User: How can an antibody grip a small helical surface that mixes arginines with exposed tyrosines and a glutamate? The target is a bacterial helix-turn-helix domain-containing protein.

Target sequence: MNKYTVDFKHQAVMHYYRIRSQQLTAEAFRMSRTHLRRWIAAYEHGGLAALEHPQAMADKKTNPFI

Starting antibody Fv: VH: QITLKESGPTLVKPTQTLTLTCTFSGFSLSTPVVWVSWIRQPPGKALEWLASIGYEDNKNYNPSLKSRLTVTKDTSKNQVVLTMTNMDPVDTATYYCARLRRNYADYWGQGTLVTVSS VL: DIQMTQSPSSLSTSVGDRVTITCRASQDIEEDVAWYQQKPGKAPKLLIYDADILQSGVASRFSGSGSGTDFTFTISSLQPEDVATYFCQQSVDLPPTFGQGTKLEIK

Co-folded model of the target and the binder:
Amino acid sequence: MNKYTVDFKHQAVMHYYRIRSQQLTAEAFRMSRTHLRRWIAAYEHGGLAALEHPQAMADKKTNPFI
Amino acid sequence: QITLKESGPTLVKPTQTLTLTCTFSGFSLSTPVVWVSWIRQPPGKALEWLASIGYEDNKNYNPSLKSRLTVTKDTSKNQVVLTMTNMDPVDTATYYCARLRRNYADYWGQGTLVTVSS
Amino acid sequence: DIQMTQSPSSLSTSVGDRVTITCRASQDIEEDVAWYQQKPGKAPKLLIYDADILQSGVASRFSGSGSGTDFTFTISSLQPEDVATYFCQQSVDLPPTFGQGTKLEIK
């Protein structure tokens, strides 16, 4: 399984913000909505830095949101 | 404190154009995280999404109503405007604006009842 | 469009009782469901998002569960202030769509 790059994750999150559809974004990036939801949550919590590390991608439902 | 409030006419005649303004505070549409949605609820019926607008003037419209709807914003005034043409009595509903985050409406205005009648 | 079908359409029960409301999606929506409370004459209030995550400031007696097409909303011990209509929403696809609602009353 290949790791996703930070740049790929960031592009997916920004695409979601432009069209506001998780389904269409996941299809465009050939990825799951579950990964996309996790990346959106991480980005909102800690910006680009939260997308950089595998540990940052261990986000769970307990991740604090504002 | 996040607030939204709908304003506009409460009585509209059939065939007229409805214009509603949502004025909000506590957040901005200059960032990508949140959008504003318009949602209506006919008396005693389910909620129906109408349109959403976000940063960079990106918009989504309900396909069943798209030909009748226009949504615009003025980011500096924290306002979103909905225009709906050719109103009909079946369009009688409470109209809400709401903040959209992660595709869910987490803050709502109080709503404004718009009655379409001769 | 994805249809959201709720059951029951109305429910009358006693203070302290456990309340269960279900919502069925016409296709697989994973966990992309929210639950709202609407009191008479008021705007809806978001209670639960992503099937089981409680919105900040919402009482812990409210909970949700489910995945795929079948979702459940629960009030563990009904309080008088919980008299309202409850409805689900999917956000997997545009347009977002809502269930018709469940009217909850106290006997």

Expert: It has to accommodate both charges while covering rings and nonpolar stems. All structures and outcomes here are computed predictions, judged at the interface, rather than measurements. H: and L: mark the antibody's heavy and light chains, target residues have no prefix, and numbering is sequential along each chain. Each round builds on the baseline, the best design so far.

User: What does H:L100G + H:R101S + L:D32E do?

Expert: H:Leu100 contacts Arg20, H:Arg101 pairs with Glu44, and L:Asp32 forms salt bridges with Arg33 and Arg37. The variant scores below the start. It has no reliable pose, so contacts cannot explain why.

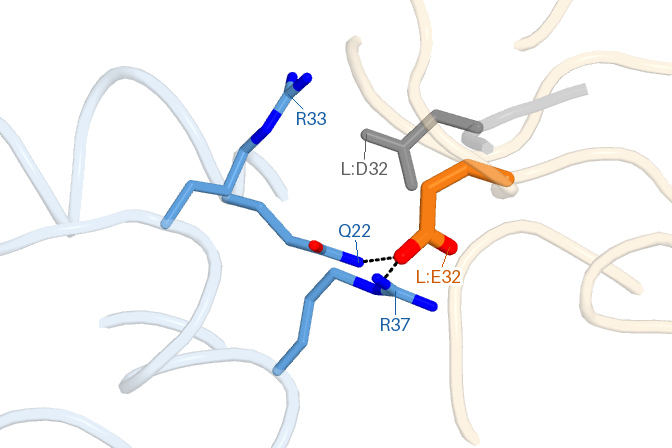
L:D32E near Gln22, Arg33 and Arg37, with the old side chain gray, the new one orange and target residues blue. Throughout, dashed lines are the polar contacts of just the one model drawn; the text counts only contacts that most of the models share.

User: And H:R102G alone?

Expert: H:Arg102 rests against Ala41 and pairs with Glu44. Predicted binding is far weaker, with no dependable pose. This baseline may need those contacts, or tolerate glycine's flexibility poorly.

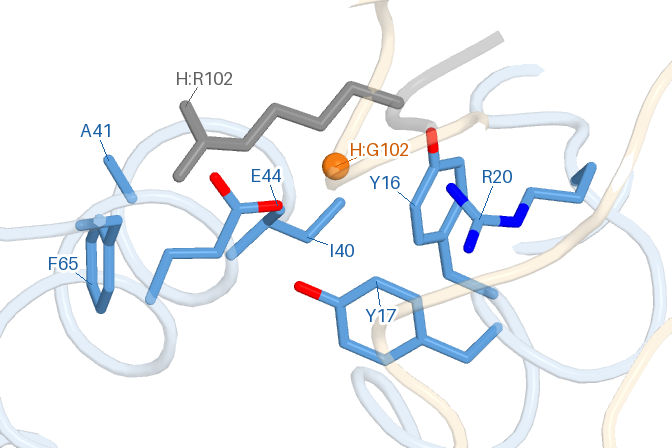
H:R102G near Ala41 and Glu44.

User: What about H:Y55W + H:R101E + L:E30L?

Expert: H:Tyr55 grazes Arg18, H:Arg101 pairs with Glu44, and L:Glu30 bonds with Arg33, Thr34 and Arg37. These swaps are expected to hurt. In a shifted pose, tryptophan covers Tyr17 and Arg18, glutamate finds no steady partner, and leucine lies against Arg33 and Arg37. Lost charge pairing may outweigh the added packing.

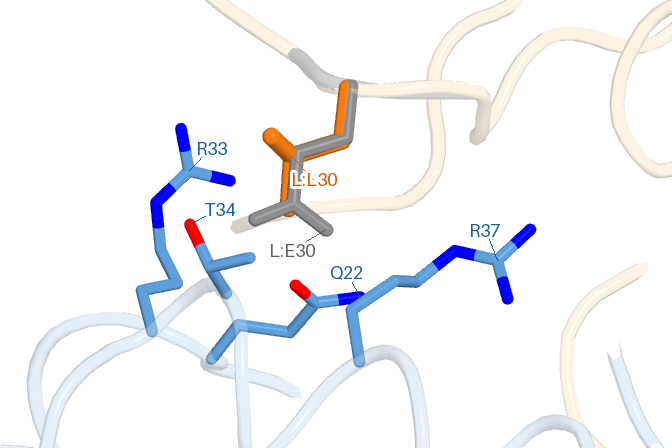
L:E30L near Arg33, Thr34 and Arg37, with the old binder overlaid on the new pose.

User: How does H:W35A fare?

Expert: H:Trp35 hydrogen-bonds to Tyr17's backbone and presses against Arg18 and Arg20. Alanine comes out ahead in the prediction and joins the baseline. It hardly reaches Arg20, but the pose shifts: H:Val33 meets Tyr43, and H:Asn60 moves its hydrogen bond from Ile19's backbone to Arg18's. Removing the bulky ring probably permits a better overall fit, despite lost hydrogen bonds to Arg20.

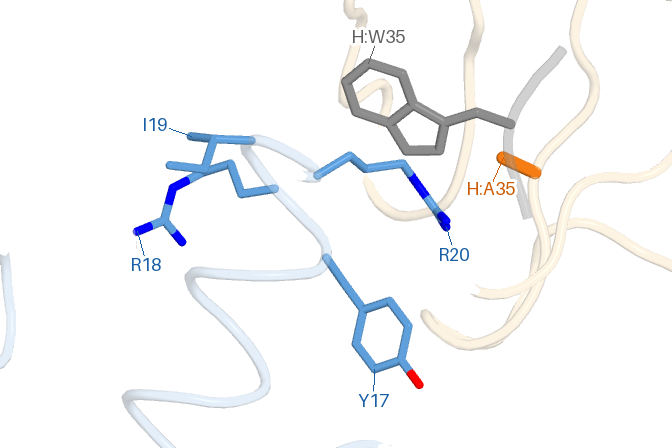
H:W35A near Tyr17, Arg18 and Arg20.

User: From there, H:V34D + L:D32E + L:D93L?

Expert: H:Val34 skims Arg20, L:Asp32 engages Gln22, Arg33 and Arg37, and L:Asp93 hydrogen-bonds to Ser21 and the backbone of Gln22 and Gln23. Predicted binding is weaker. H:Asp34 adds little, L:Glu32 loses Arg33, and L:Leu93 merely leans on Gln23. The thinner polar network is a plausible cause.

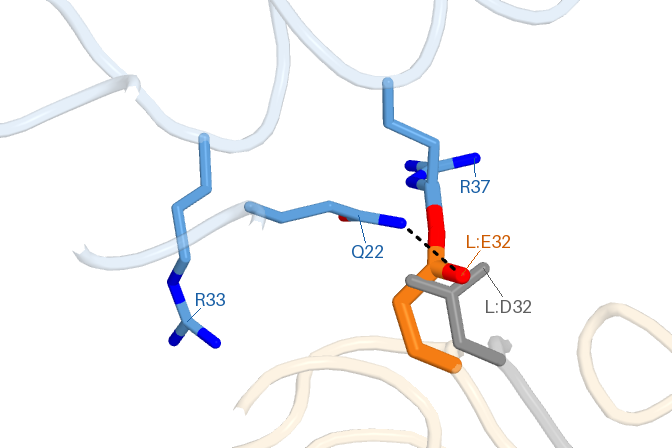
L:D32E near Gln22, Arg33 and Arg37.

User: What happens with H:R101T + H:R102Q + L:S91G?

Expert: H:Arg101 and L:Ser91 make only glancing contacts here, while H:Arg102 touches Tyr16 and Ile40 and pairs with Glu44. This round scores far below the baseline. No trustworthy pose emerges, so losing H:Arg102 is only a suspected cause.

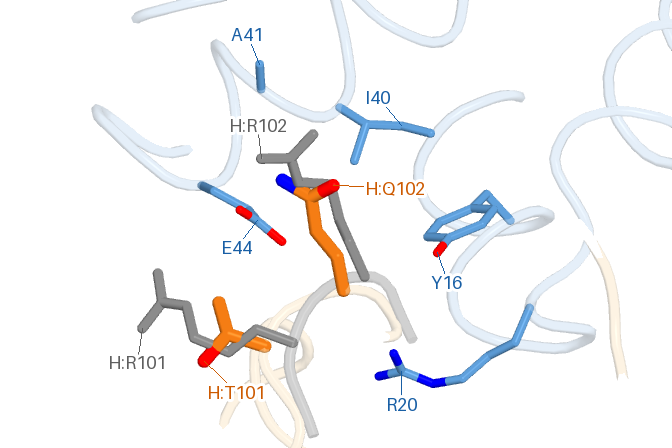
H:R101T + H:R102Q near Tyr16, Ile40 and Glu44, overlaid on the baseline pose.

User: And H:N60P?

Expert: H:Asn60 hydrogen-bonds to Arg18's backbone and sits against Ile19. The swap is expected to hurt. Proline makes no lasting contact, and its inability to donate a hydrogen bond may contribute.

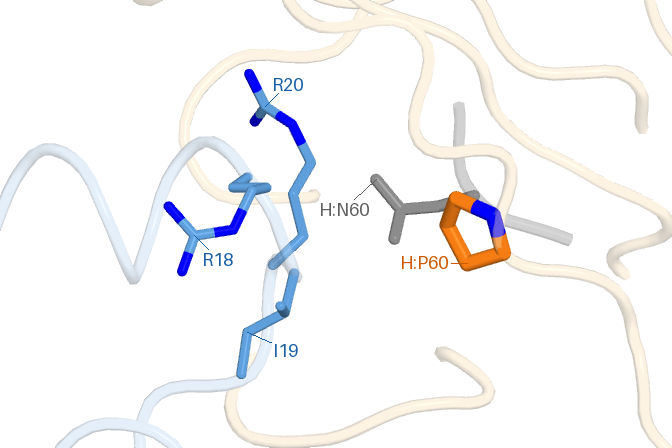
H:N60P near Arg18, Ile19 and Arg20.

User: How about H:L100I + L:D50Y + L:S91A?

Expert: H:Leu100 lies against Arg20, L:Asp50 pairs with Arg37, and L:Ser91 brushes Tyr16 and Gln22. The combination comes out behind in the prediction. Isoleucine and alanine scarcely reach the target, while tyrosine replaces a salt bridge to Arg37 with packing. A looser hold on both arginines could explain it.

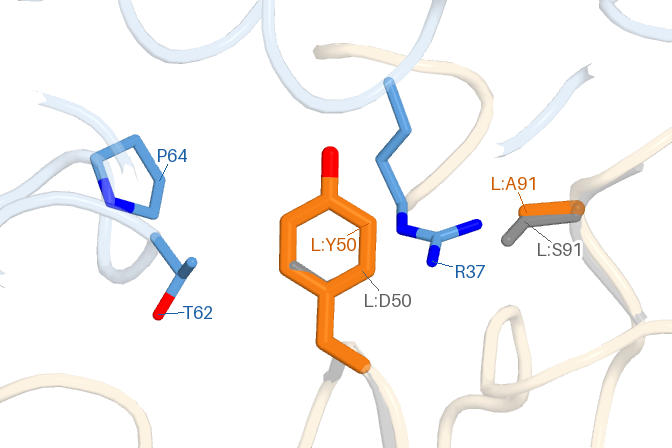
L:D50Y + L:S91A with Arg37, Thr62 and Pro64, the old binder overlaid on the new pose.

User: What does H:S52T do?

Expert: H:Ser52 grazes Arg20. Predicted binding is essentially unchanged, so serine stays. Threonine is equally peripheral, which probably leaves its extra methyl little to do.

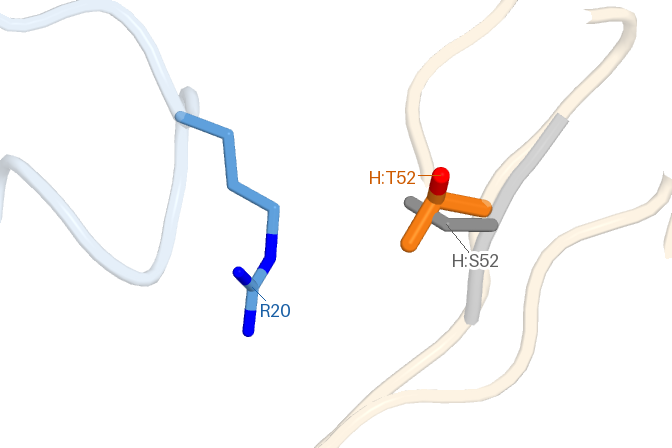
H:S52T near Arg20.

User: And H:N60Y + L:D28E + L:D50Y?

Expert: H:Asn60 contacts Arg18 and Ile19, L:Asp28 skims Arg33, and L:Asp50 pairs with Arg37. Predicted binding is much weaker. H:Tyr60 gains contacts from Tyr17 through Arg20, L:Glu28 stays marginal, and L:Tyr50 meets Arg37 and Lys60. The lost salt bridge may matter, as may packing lost by H:Asn58 and H:Leu100.

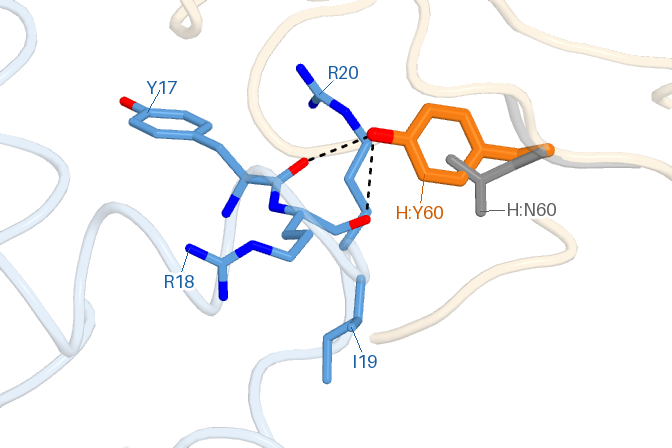
H:N60Y near Tyr17 through Arg20, with the old binder overlaid on the new pose.

User: What about H:V34L + H:N58Y + H:N103L?

Expert: H:Val34 brushes Arg20, H:Asn58 touches Arg18, and H:Asn103 hydrogen-bonds to Arg20's backbone. Predicted binding is stronger, and all three swaps enter the baseline. H:Leu34 reaches Phe65, H:Tyr58 covers Tyr17 and Arg18, and H:Leu103 lies along Arg20. Burying rings and arginine stems likely helps, though no single swap can take the credit.

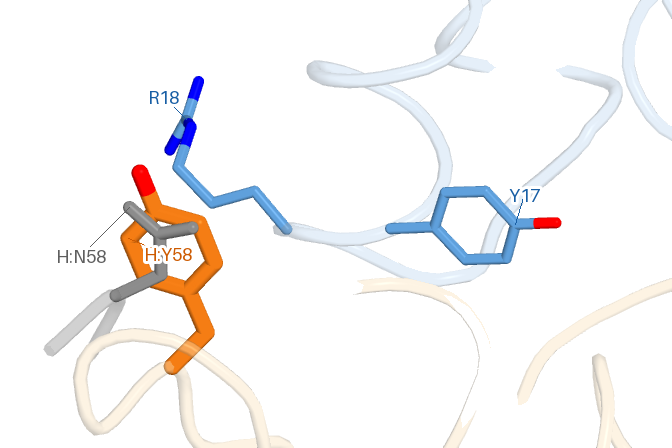
H:N58Y near Tyr17 and Arg18.

User: How does L:E30D compare?

Expert: L:Glu30 pairs with Arg33 and hydrogen-bonds to Thr34. The swap scores about level and is not kept. Aspartate bridges Arg33 and Arg37, but the Thr34 bond goes and L:Asp32 loses Arg33, so the changes may cancel.

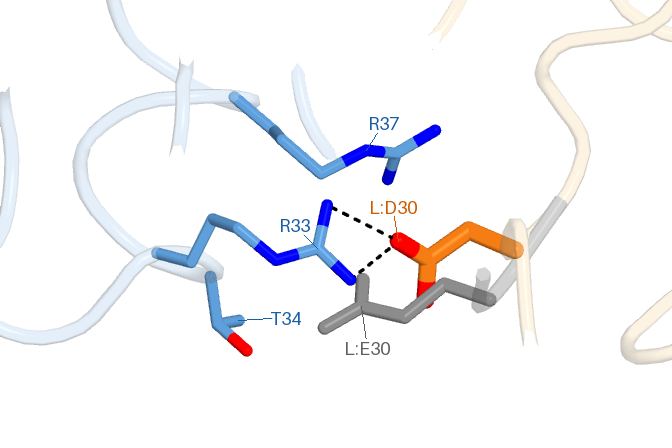
L:E30D near Arg33, Thr34 and Arg37.

User: And H:Y55Q + H:R102G + L:L94V?

Expert: H:Tyr55 has no steady partner, H:Arg102 contacts Tyr16, Arg20, Ile40 and Glu44, and L:Leu94 grazes Ile19 and Arg20. The prediction is roughly a tie, so the baseline stands. Glutamine stays unengaged, glycine keeps only a backbone hydrogen bond to Arg20, and valine nestles against Arg20. New backbone bonds from H:Val33 and H:Leu34 to Arg20, plus relief of repulsion from Arg37, may offset a swap that is costly in the starting design.

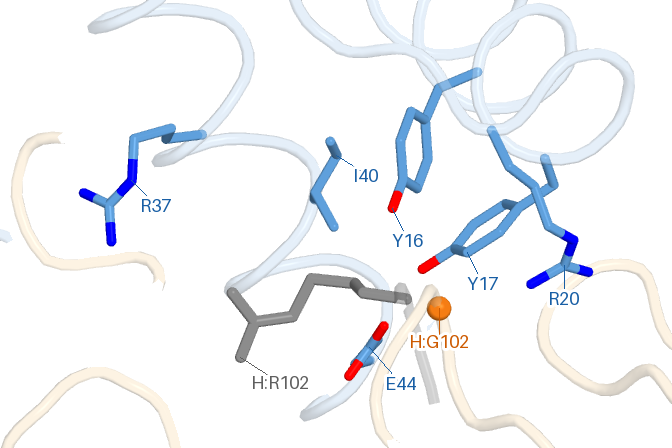
H:R102G near Tyr16, Arg20, Arg37 and Glu44.

User: What happens with H:Y58S + H:N60S + H:R102Y?

Expert: H:Tyr58 covers Tyr17 and Arg18, H:Asn60 holds Ile19, and H:Arg102's contacts include the Glu44 salt bridge. The variant comes out far behind in the prediction. Without a credible pose the cause is uncertain, though disturbing several contacts together may be too much.

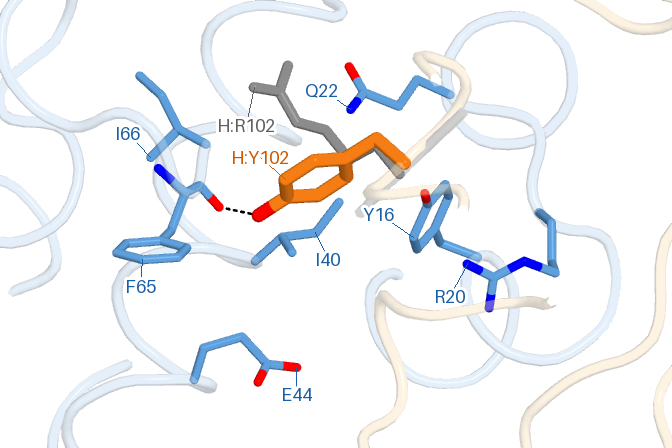
H:R102Y near Tyr16, Ile40 and Glu44.

User: And H:Y58W + H:R102E + L:D32F?

Expert: H:Tyr58 and H:Arg102 have those same partners, and L:Asp32 pairs with Arg33 and Arg37. These swaps are expected to hurt badly. The pose shifts, and although tryptophan adds Met14, glutamate sits near Glu44 and phenylalanine meets Gln22 and Arg37 without salt bridges. Repulsion and lost charge pairing probably dominate.

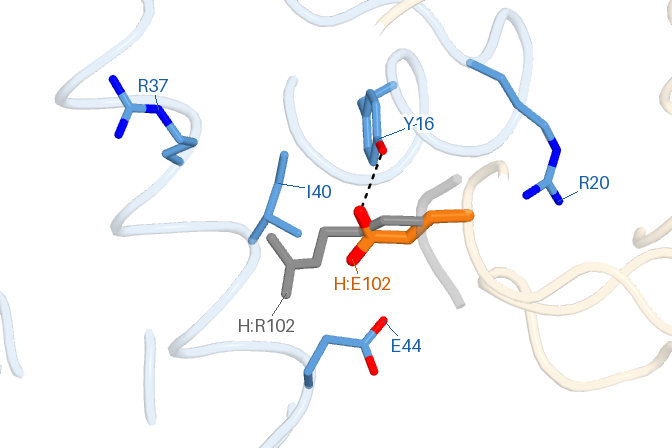
H:R102E near Tyr16, Arg20 and Glu44.

User: Which design is best overall?

Expert: The one carrying H:V34L + H:W35A + H:N58Y + H:N103L. It scores far above the start, with a moderately confident predicted interface.

Its sequence: VH: QITLKESGPTLVKPTQTLTLTCTFSGFSLSTPVLAVSWIRQPPGKALEWLASIGYEDYKNYNPSLKSRLTVTKDTSKNQVVLTMTNMDPVDTATYYCARLRRLYADYWGQGTLVTVSS VL: DIQMTQSPSSLSTSVGDRVTITCRASQDIEEDVAWYQQKPGKAPKLLIYDADILQSGVASRFSGSGSGTDFTFTISSLQPEDVATYFCQQSVDLPPTFGQGTKLEIK

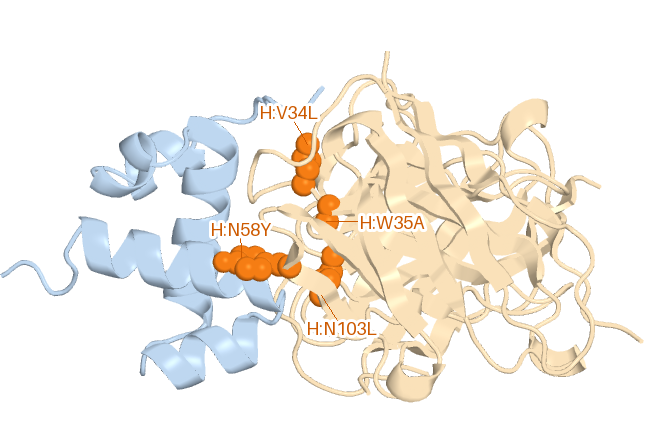
The final complex, with the target pale blue, the binder pale orange and changed side chains as orange spheres.

User: So what does this target want from a binder?

Expert: The predictions favor an acidic light-chain patch, at L:30, L:31, L:32 and L:50, facing Arg33 and Arg37. Either acid serves at L:30. They also favor keeping the hydrogen bonds of L:Asp93 to Ser21 and H:Asn60 to the backbone around Ile19.

On the heavy chain, they favor a small residue at H:35 and, as a group, leucine at H:34 against Phe65, tyrosine at H:58 over Tyr17 and Arg18, and leucine at H:103 joining H:Leu100 on Arg20. Arginines at H:101 and H:102 complement Glu44, though the need for H:Arg102 depends on its surroundings.

The predictions argue against proline at H:60 and, from combined swaps only, against placing acids near Glu44 or trading the light chain's salt bridges for hydrophobic bulk.